Engineer: The surface this nanobody covers is a mostly helical patch on a PIN domain-containing protein from Oxalobacteraceae.

The target sequence is: MSLVLFDSNILIDNLEGHAAAVIEIMHYRDAMISSITWVEIACKMDHAGVQRFKKFLADASIQVVHPDDDIMERAALIRGRSLKTPPKLPLLDCIIRATAEVHRRVVITRNPADFGGEGPMVRVPYEIVNGLAINIRPPAP

The starting binder is: QLQLVESGGGLVQAGGSMRLSCAASRNIDNYVVGWHRQAPGKQRELVAKILYSSTSYADSVKGRFTISRDNTKNTVYLQMNSLKVEDTAVYYCAAFSLPDFESYWGQGTQVTVSS

Here is the predicted structure of the unmutated complex.
């Protein structure tokens, strides 16, 4: 079983009720999210919702990872490359990508371009078209 | 609120079998239900989980343990075969509802495997 990091759009799809996101999130063990992702989800909730989210992450063993020196140095390299070779990657996406790279995690995302394209370290589990999850690729056992 | 009650634990000799039950106080068809265990001095670990017909298992129990559900009884089972001393732990049932970020735990049931 792969060690993964979820991009924000997977958790947002879960909030929007997409069963494909639930299957993906709950398939993995010891998954990670960036603290940037945590903020993107938590900002949509009231206080009680934030407390449920915290408890859920702890109970599901999903680690929230804050940037340290290694992550921020990596993010600076990613950002710097993108400034020289368009398109520019937003700074927050650089931090999320750096978190996955430093921790050697397979990124689960619907937007593989933010992470250097689909490949062994970047998985696209489904697409959303007109509010529907399509081209669903179930996770490997 | 959702109540989860485990039963079926006890003492069993190595090589033996045991079935754990997790009875829910209401419908859990759309919950991710899992069995976790905590051995003395160890962190709690996921053993098996089920969502609809999809199941997954920890490597240490694959081929020996089977998770299943009976939706007419709101009950999830863990069939444990070829038990080993290292399977000794408190086994907890957990249920997760992701859109709501809800999680619930049972009180646990002791499984002791003697040599």
């Amino acid at each position: 079983m792969s060690l993964v990091l979820f991009d924000s759009n997977i958790l947002i799809d879960n909030l929007e009720g997409h069963a494909a996101a639930v299957i993906e999130i709950m398939h993995y063990r010891d998954a990670m999210i960036s603290s940037i992702t945590w903020v993107e989800i938590a900002c949509k909730m009231d206080h009680a919702g934030v407390q449920r989210f915290k408890k859920f992450l702890a109970d599901a063993s999903i680690q929230v990872v804050h940037p340290d020196d290694d992550i921020m140095e990596r993010a600076a390299l990613i950002r710097g490359r993108s400034l020289k070779t368009p398109p520019k990657l937003p700074l927050l996406d650089c931090i999320i990508r750096a978190t996955a790279e430093v921790h050697r995690r397979v990124v689960i995302t619907r937007n593989p371009a933010d992470f250097g394209g689909e490949g062994p370290m970047v998985r696209v589990p489904y697409e959303i078209v007109n509010g529907l999850a399509i081209n669903i690729r179930p996770p490997a056992p | 609120q959702l109540q989860l009650v485990e039963s079926g634990g006890g003492l069993v000799q190595a090589g033996g079998s045991m079935r754990l039950s997790c009875a829910a106080s209401r419908n859990i068809d759309n919950y991710v239900v899992g069995w976790h265990r905590q051995a003395p001095g160890k962190q709690r670990e996921l053993v098996a989980k089920i969502l609809y017909s999809s199941t997954s298992y920890a490597d240490s129990v694959k081929g020996r343990f089977t998770i299943s559900r009976d939706n007419t009884k709101n009950t999830v089972y863990l069939q444990m075969n070829s038990l080993k001393v290292e399977d000794t732990a408190v086994y907890y049932c957990a249920a997760f509802s992701l859109p709501d970020f809800e999680s619930y735990w049972g009180q646990g049931t002791q499984v002791t495997v003697s040599s």

Analyst: All structures and binding outcomes here are computed, not measured. Numbering is sequential along each chain, and each variant is compared with the parent sequence, the best design so far.

Engineer: Is the p.Phe101Gly variant a stronger binder than the parent sequence?

Analyst: No, it is predicted to be far weaker. Phe101, in the binder's CDR3 loop, rests against target Leu15, Ile41, Met45, Phe53 and Phe56. Glycine yields no reliable pose, probably because it leaves that hydrophobic pocket empty.

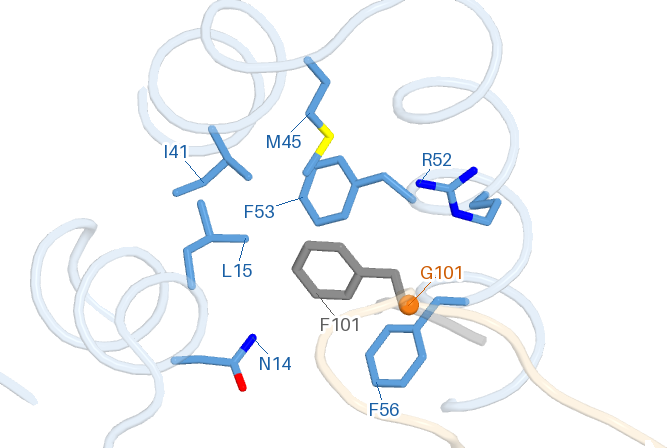
The p.Phe101Gly edit on the parent's pose, with the old side chain gray, the new residue orange, and target residues including Leu15 and Phe56 blue. Only one of the repeated predictions is pictured each time, with dashes for its possible hydrogen bonds; a bond that most other predictions lack is treated as absent in the text.

Engineer: Suppose someone swaps in p.Phe96Asn and p.Ser103Arg. Is that an upgrade?

Analyst: No, a large predicted downgrade. In CDR3, Phe96 touches target Met26, Phe56, Asp59 and Ala60, while Ser103 hydrogen-bonds to target Lys55 and Asp59. The variant cannot be placed with confidence, and neither edit can be blamed alone.

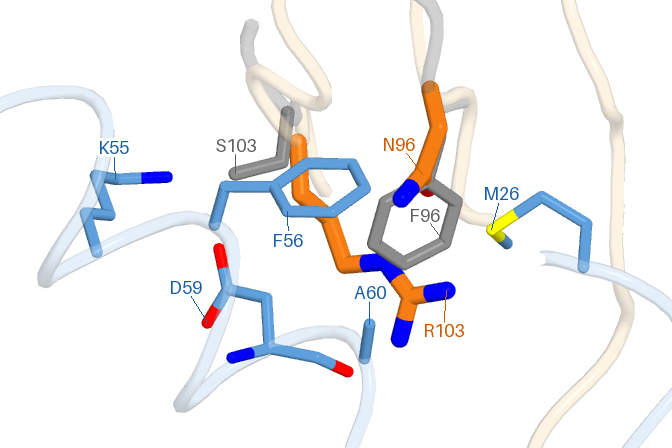
The p.Phe96Asn and p.Ser103Arg edits on the parent's pose, near target Lys55, Phe56 and Asp59.

Engineer: Is it true that p.Ser54Tyr with p.Asp100Arg leaves binding unaffected?

Analyst: No, predicted binding rises, and both edits carry forward. In CDR2, Tyr54 reaches target Ile23, where serine has no steady contact. Binder position 100 keeps its backbone hydrogen bond to target Arg52. Binder Lys49, Leu51 and Pro99 gain contacts with target Tyr28, Met26 and Val22 respectively, while binder Phe96 loses Met26. The two edits' shares cannot be separated.

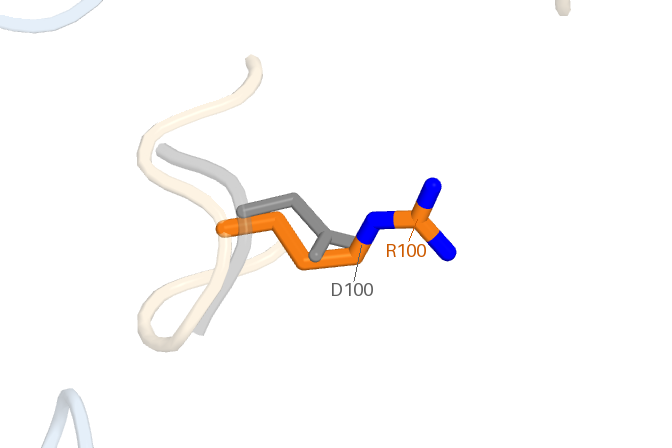
The p.Asp100Arg edit, with no target residue close enough to draw.

Engineer: Does p.Arg100Tyr weaken or strengthen the association?

Analyst: It greatly weakens the modelled association. The backbone bond to target Arg52 survives, but the contacts just gained by binder Lys49, Leu51 and Pro99 vanish. This side chain may therefore influence how the loops sit.

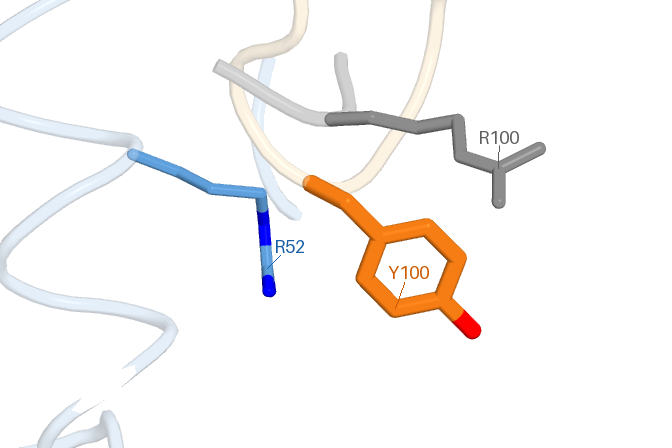
The p.Arg100Tyr edit beside target Arg52.

Engineer: If p.Phe96Leu and p.Ser103Ala go in, is the complex more or less stable?

Analyst: Far less stable in the prediction, with no dependable pose. Leucine lacks the ring that lies against target Phe56, Asp59 and Ala60, and alanine lacks serine's hydrogen-bonding hydroxyl. Either loss could matter.

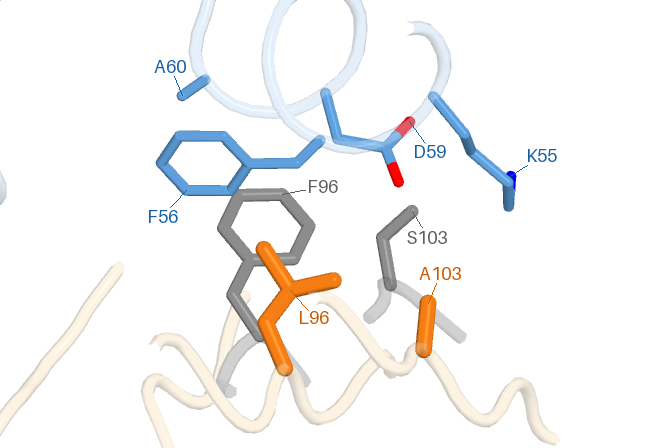
The p.Phe96Leu and p.Ser103Ala edits near target Lys55, Phe56, Asp59 and Ala60.

Engineer: What's the binding verdict on p.Leu51Ala with p.Pro99Ile?

Analyst: Unfavorable: much weaker predicted binding. Leu51 in CDR2 and Pro99 in CDR3 both touch target Val22, and neither replacement does. Alanine keeps target Met26, and isoleucine meets target Gly17. New contacts from binder Tyr52 and Tyr54 apparently fail to compensate.

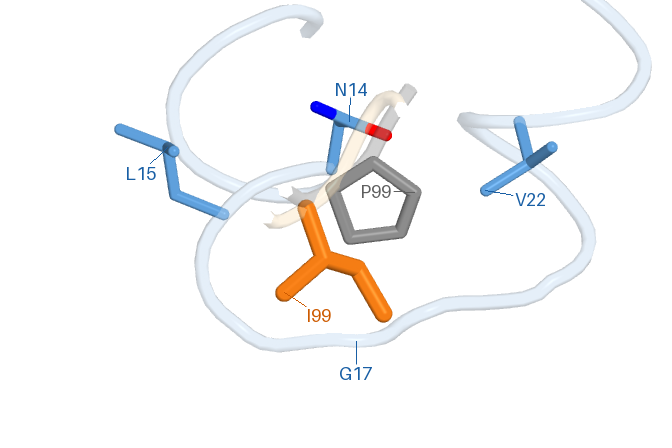
The p.Pro99Ile edit near target Gly17 and Val22.

Engineer: Is p.Leu51Ala alone a stronger binder than the parent sequence?

Analyst: No, it is computed to be far weaker. Leucine reaches target Val22 and Met26, whereas alanine here makes no lasting contact, probably being too short. Binder Lys49 also loses its bond to target Tyr28.

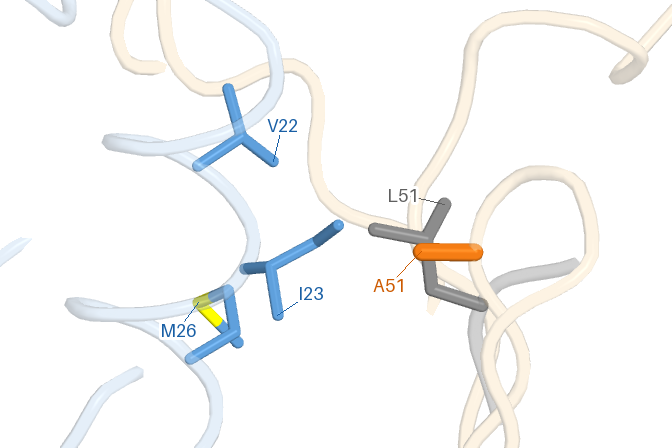
The p.Leu51Ala edit near target Val22, Ile23 and Met26.

Engineer: Suppose p.Phe101Leu goes in. Is that an upgrade?

Analyst: Yes, a predicted upgrade, and it joins the parent sequence. Leucine keeps target Leu15, Phe53 and Phe56 while giving up Ile41 and Met45, and binder Tyr54 gains target Met26. A smaller hydrophobic side chain may sit more comfortably in the pocket without vacating it as glycine would.

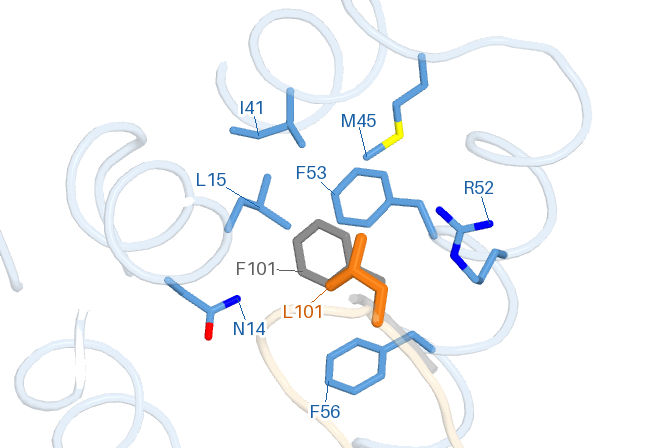
The p.Phe101Leu edit among target Leu15, Ile41, Met45, Phe53 and Phe56.

Engineer: Is it true that p.Lys49Leu leaves binding unaffected?

Analyst: No, predicted binding drops sharply. This CDR2 lysine hydrogen-bonds to the backbone of target Met26 and Tyr28, which a leucine side chain cannot do. Leucine only grazes target Ile23 and Met26, and the binder shifts, suggesting that those bonds hold it in register.

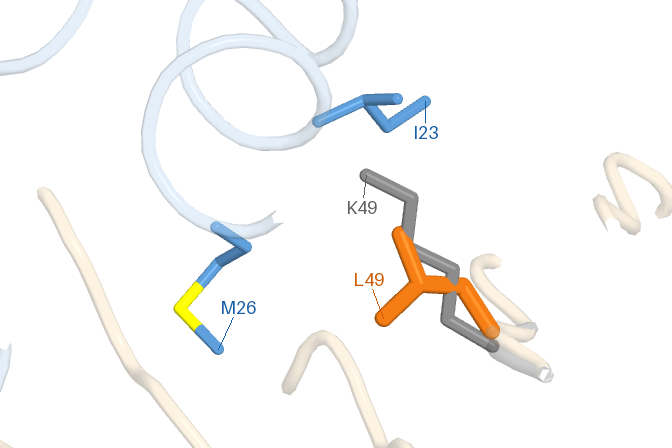
The p.Lys49Leu edit near target Ile23 and Met26, with the parent laid onto the new pose.

Engineer: Does p.Phe96Arg weaken or strengthen the association?

Analyst: It is expected to weaken it greatly, and no convincing pose emerges. Target Asp59 might seem a partner for arginine, but the original ring also covers target Phe56 and Ala60, which probably suit a charge poorly.

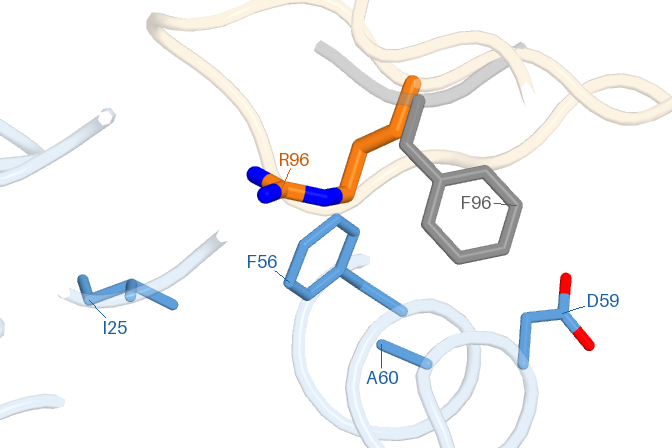
The p.Phe96Arg edit on the parent's pose, near target Phe56, Asp59 and Ala60.

Engineer: With p.Leu51Val, is the complex more or less stable?

Analyst: Much less stable, as modelled. Valine still touches target Met26, so its own contacts don't explain the drop. Binder Tyr54 loses that methionine and binder Ser103 loses its backbone bond to target Lys55, hinting that the shorter branch disturbs the wider fit.

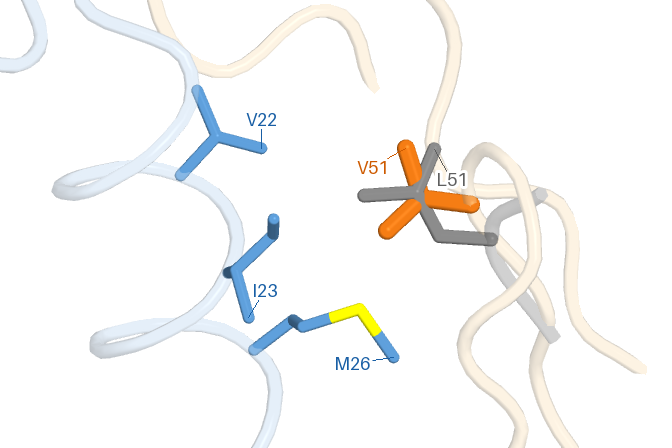
The p.Leu51Val edit near target Val22, Ile23 and Met26.

Engineer: What's the verdict on p.Pro99Ile by itself?

Analyst: Unfavorable: far weaker predicted binding. Proline lies against target Val22, while the isoleucine variant has no trustworthy placement. Proline's ring restricts the backbone and may help shape CDR3.

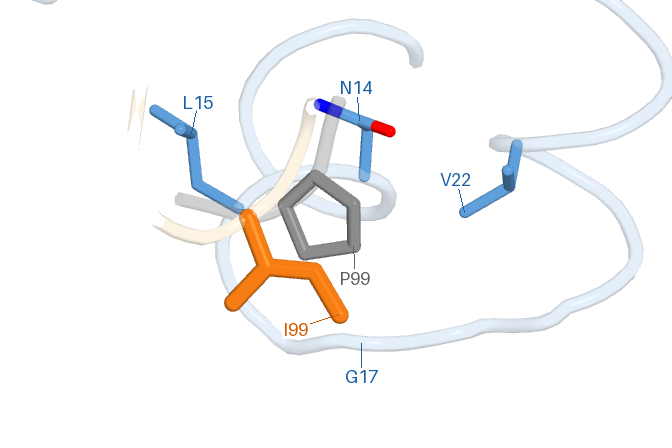
The p.Pro99Ile edit near target Asn14, Leu15, Gly17 and Val22.

Engineer: Is the p.Tyr54Gln variant a stronger binder?

Analyst: No, it is predicted to be weaker. Tyrosine covers target Ile23 and Met26, which glutamine merely brushes. A polar amide is probably a poorer match for those nonpolar side chains.

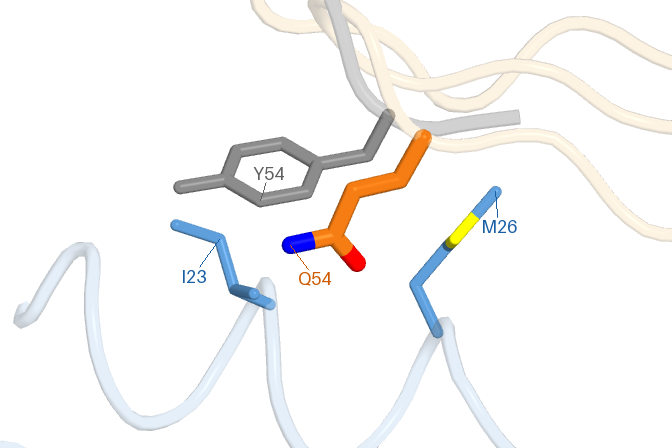
The p.Tyr54Gln edit beside target Ile23 and Met26.

Engineer: Suppose someone swaps in p.Glu102Trp. Is that an upgrade?

Analyst: No, a large computed downgrade, with no reliable pose. This CDR3 glutamate hardly meets target Phe56, so lost contacts explain little. Tryptophan's bulk may disrupt the loop.

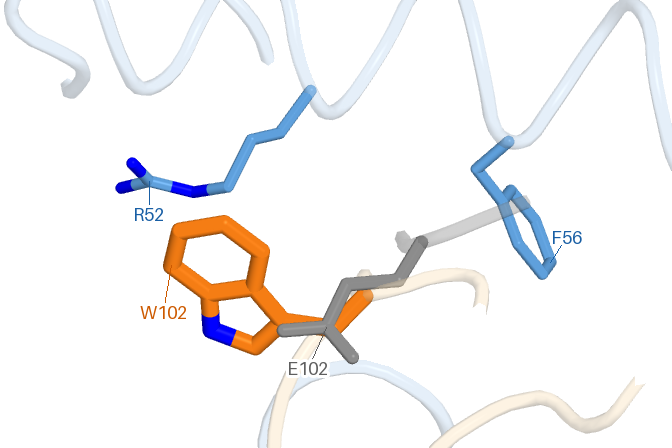
The p.Glu102Trp edit near target Arg52 and Phe56.

Engineer: Is it true that p.Pro99Ala leaves binding unaffected?

Analyst: No, modelled binding falls steeply. Alanine loses target Val22 and only skims Asn14 and Leu15. Binder Ser103 and Trp105 each lose a hydrogen bond too. With both a smaller and a larger replacement faring badly, proline's particular shape seems important.

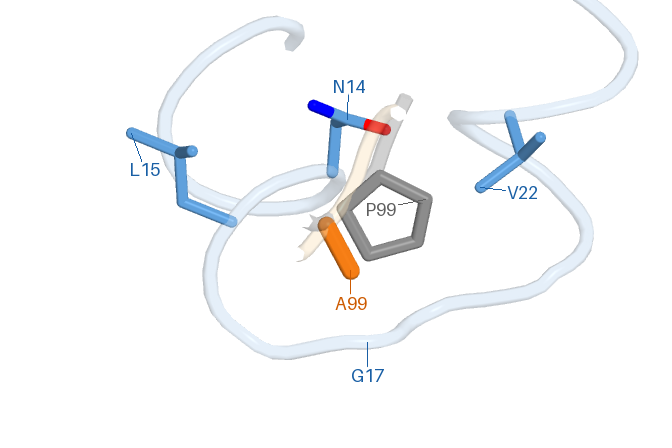
The p.Pro99Ala edit near target Asn14, Leu15 and Val22.

Engineer: Does p.Ser56Val weaken or strengthen the association?

Analyst: It strengthens the predicted association and enters the parent sequence. The CDR2 serine scarcely reaches target Met1 and His27, whereas valine settles against target Met26, His27 and Arg29. Its methyl groups probably supply nonpolar packing that serine cannot.

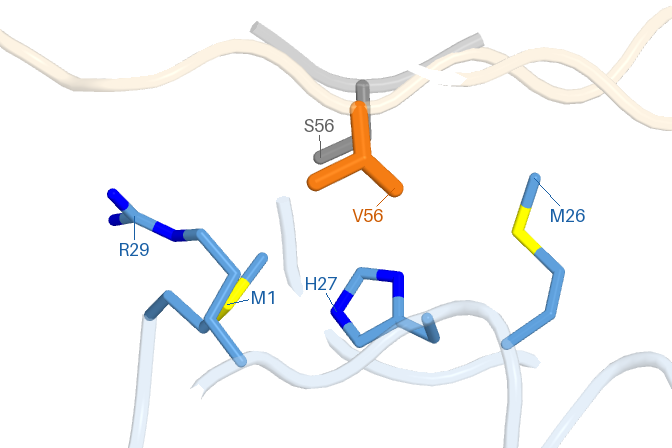
The p.Ser56Val edit near target Met26, His27 and Arg29.

Engineer: If p.Tyr54Lys goes in, is the complex more or less stable?

Analyst: About equally stable by prediction, so tyrosine stays. Lysine loses target Ile23 but holds Met26, perhaps because its long hydrocarbon stem partly substitutes for the ring.

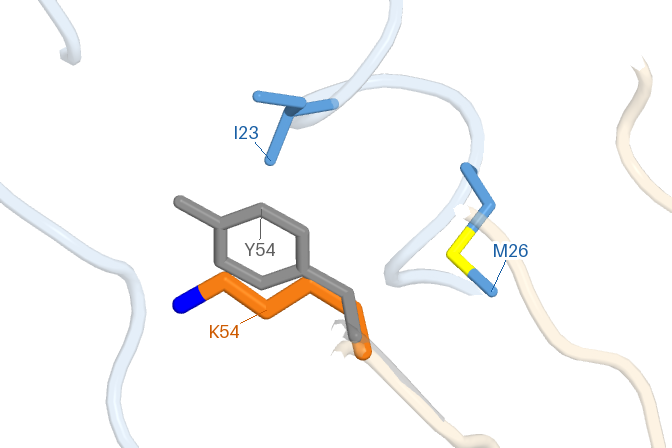
The p.Tyr54Lys edit beside target Ile23 and Met26.

Engineer: Which design comes out best overall?

Analyst: The one carrying p.Ser54Tyr, p.Ser56Val, p.Asp100Arg and p.Phe101Leu. It has a confidently modelled interface and is predicted to bind far better than the start.

Its sequence is: QLQLVESGGGLVQAGGSMRLSCAASRNIDNYVVGWHRQAPGKQRELVAKILYSYTVYADSVKGRFTISRDNTKNTVYLQMNSLKVEDTAVYYCAAFSLPRLESYWGQGTQVTVSS

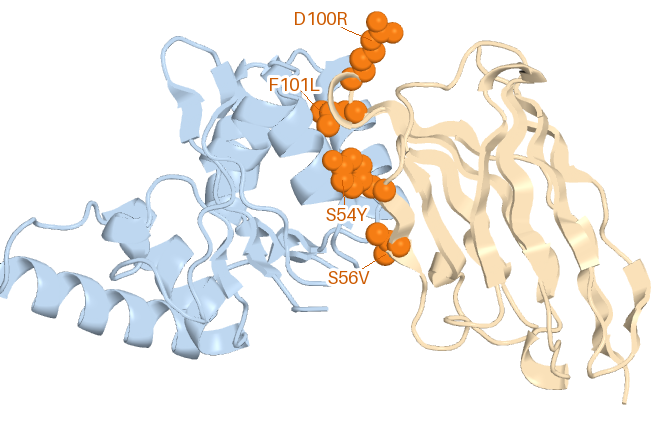
The whole final complex, with the target pale blue, the binder pale orange, and side chains that differ from the start as orange spheres.

Engineer: What does this target want from a binder?

Analyst: The predictions favor hydrophobic packing around target Met26 and Phe56, supported by hydrogen bonds. In CDR3, that means Phe96, Leu98, Pro99 and a hydrophobic residue at 101, with leucine preferred to phenylalanine. Arginine outperforms tyrosine at binder position 100. Binder Ser103 and Trp105 bond to target Asp59, although, like Leu98, neither is varied alone.

In CDR2, they favor Lys49 for bonding to the target backbone, Leu51 and Val56 for packing, and a side chain at 54 that rests on target Met26, as tyrosine and lysine do. They argue against shortening binder Leu51, replacing Lys49 with leucine, giving up Pro99, or placing arginine at 96, glycine at 101 or tryptophan at 102.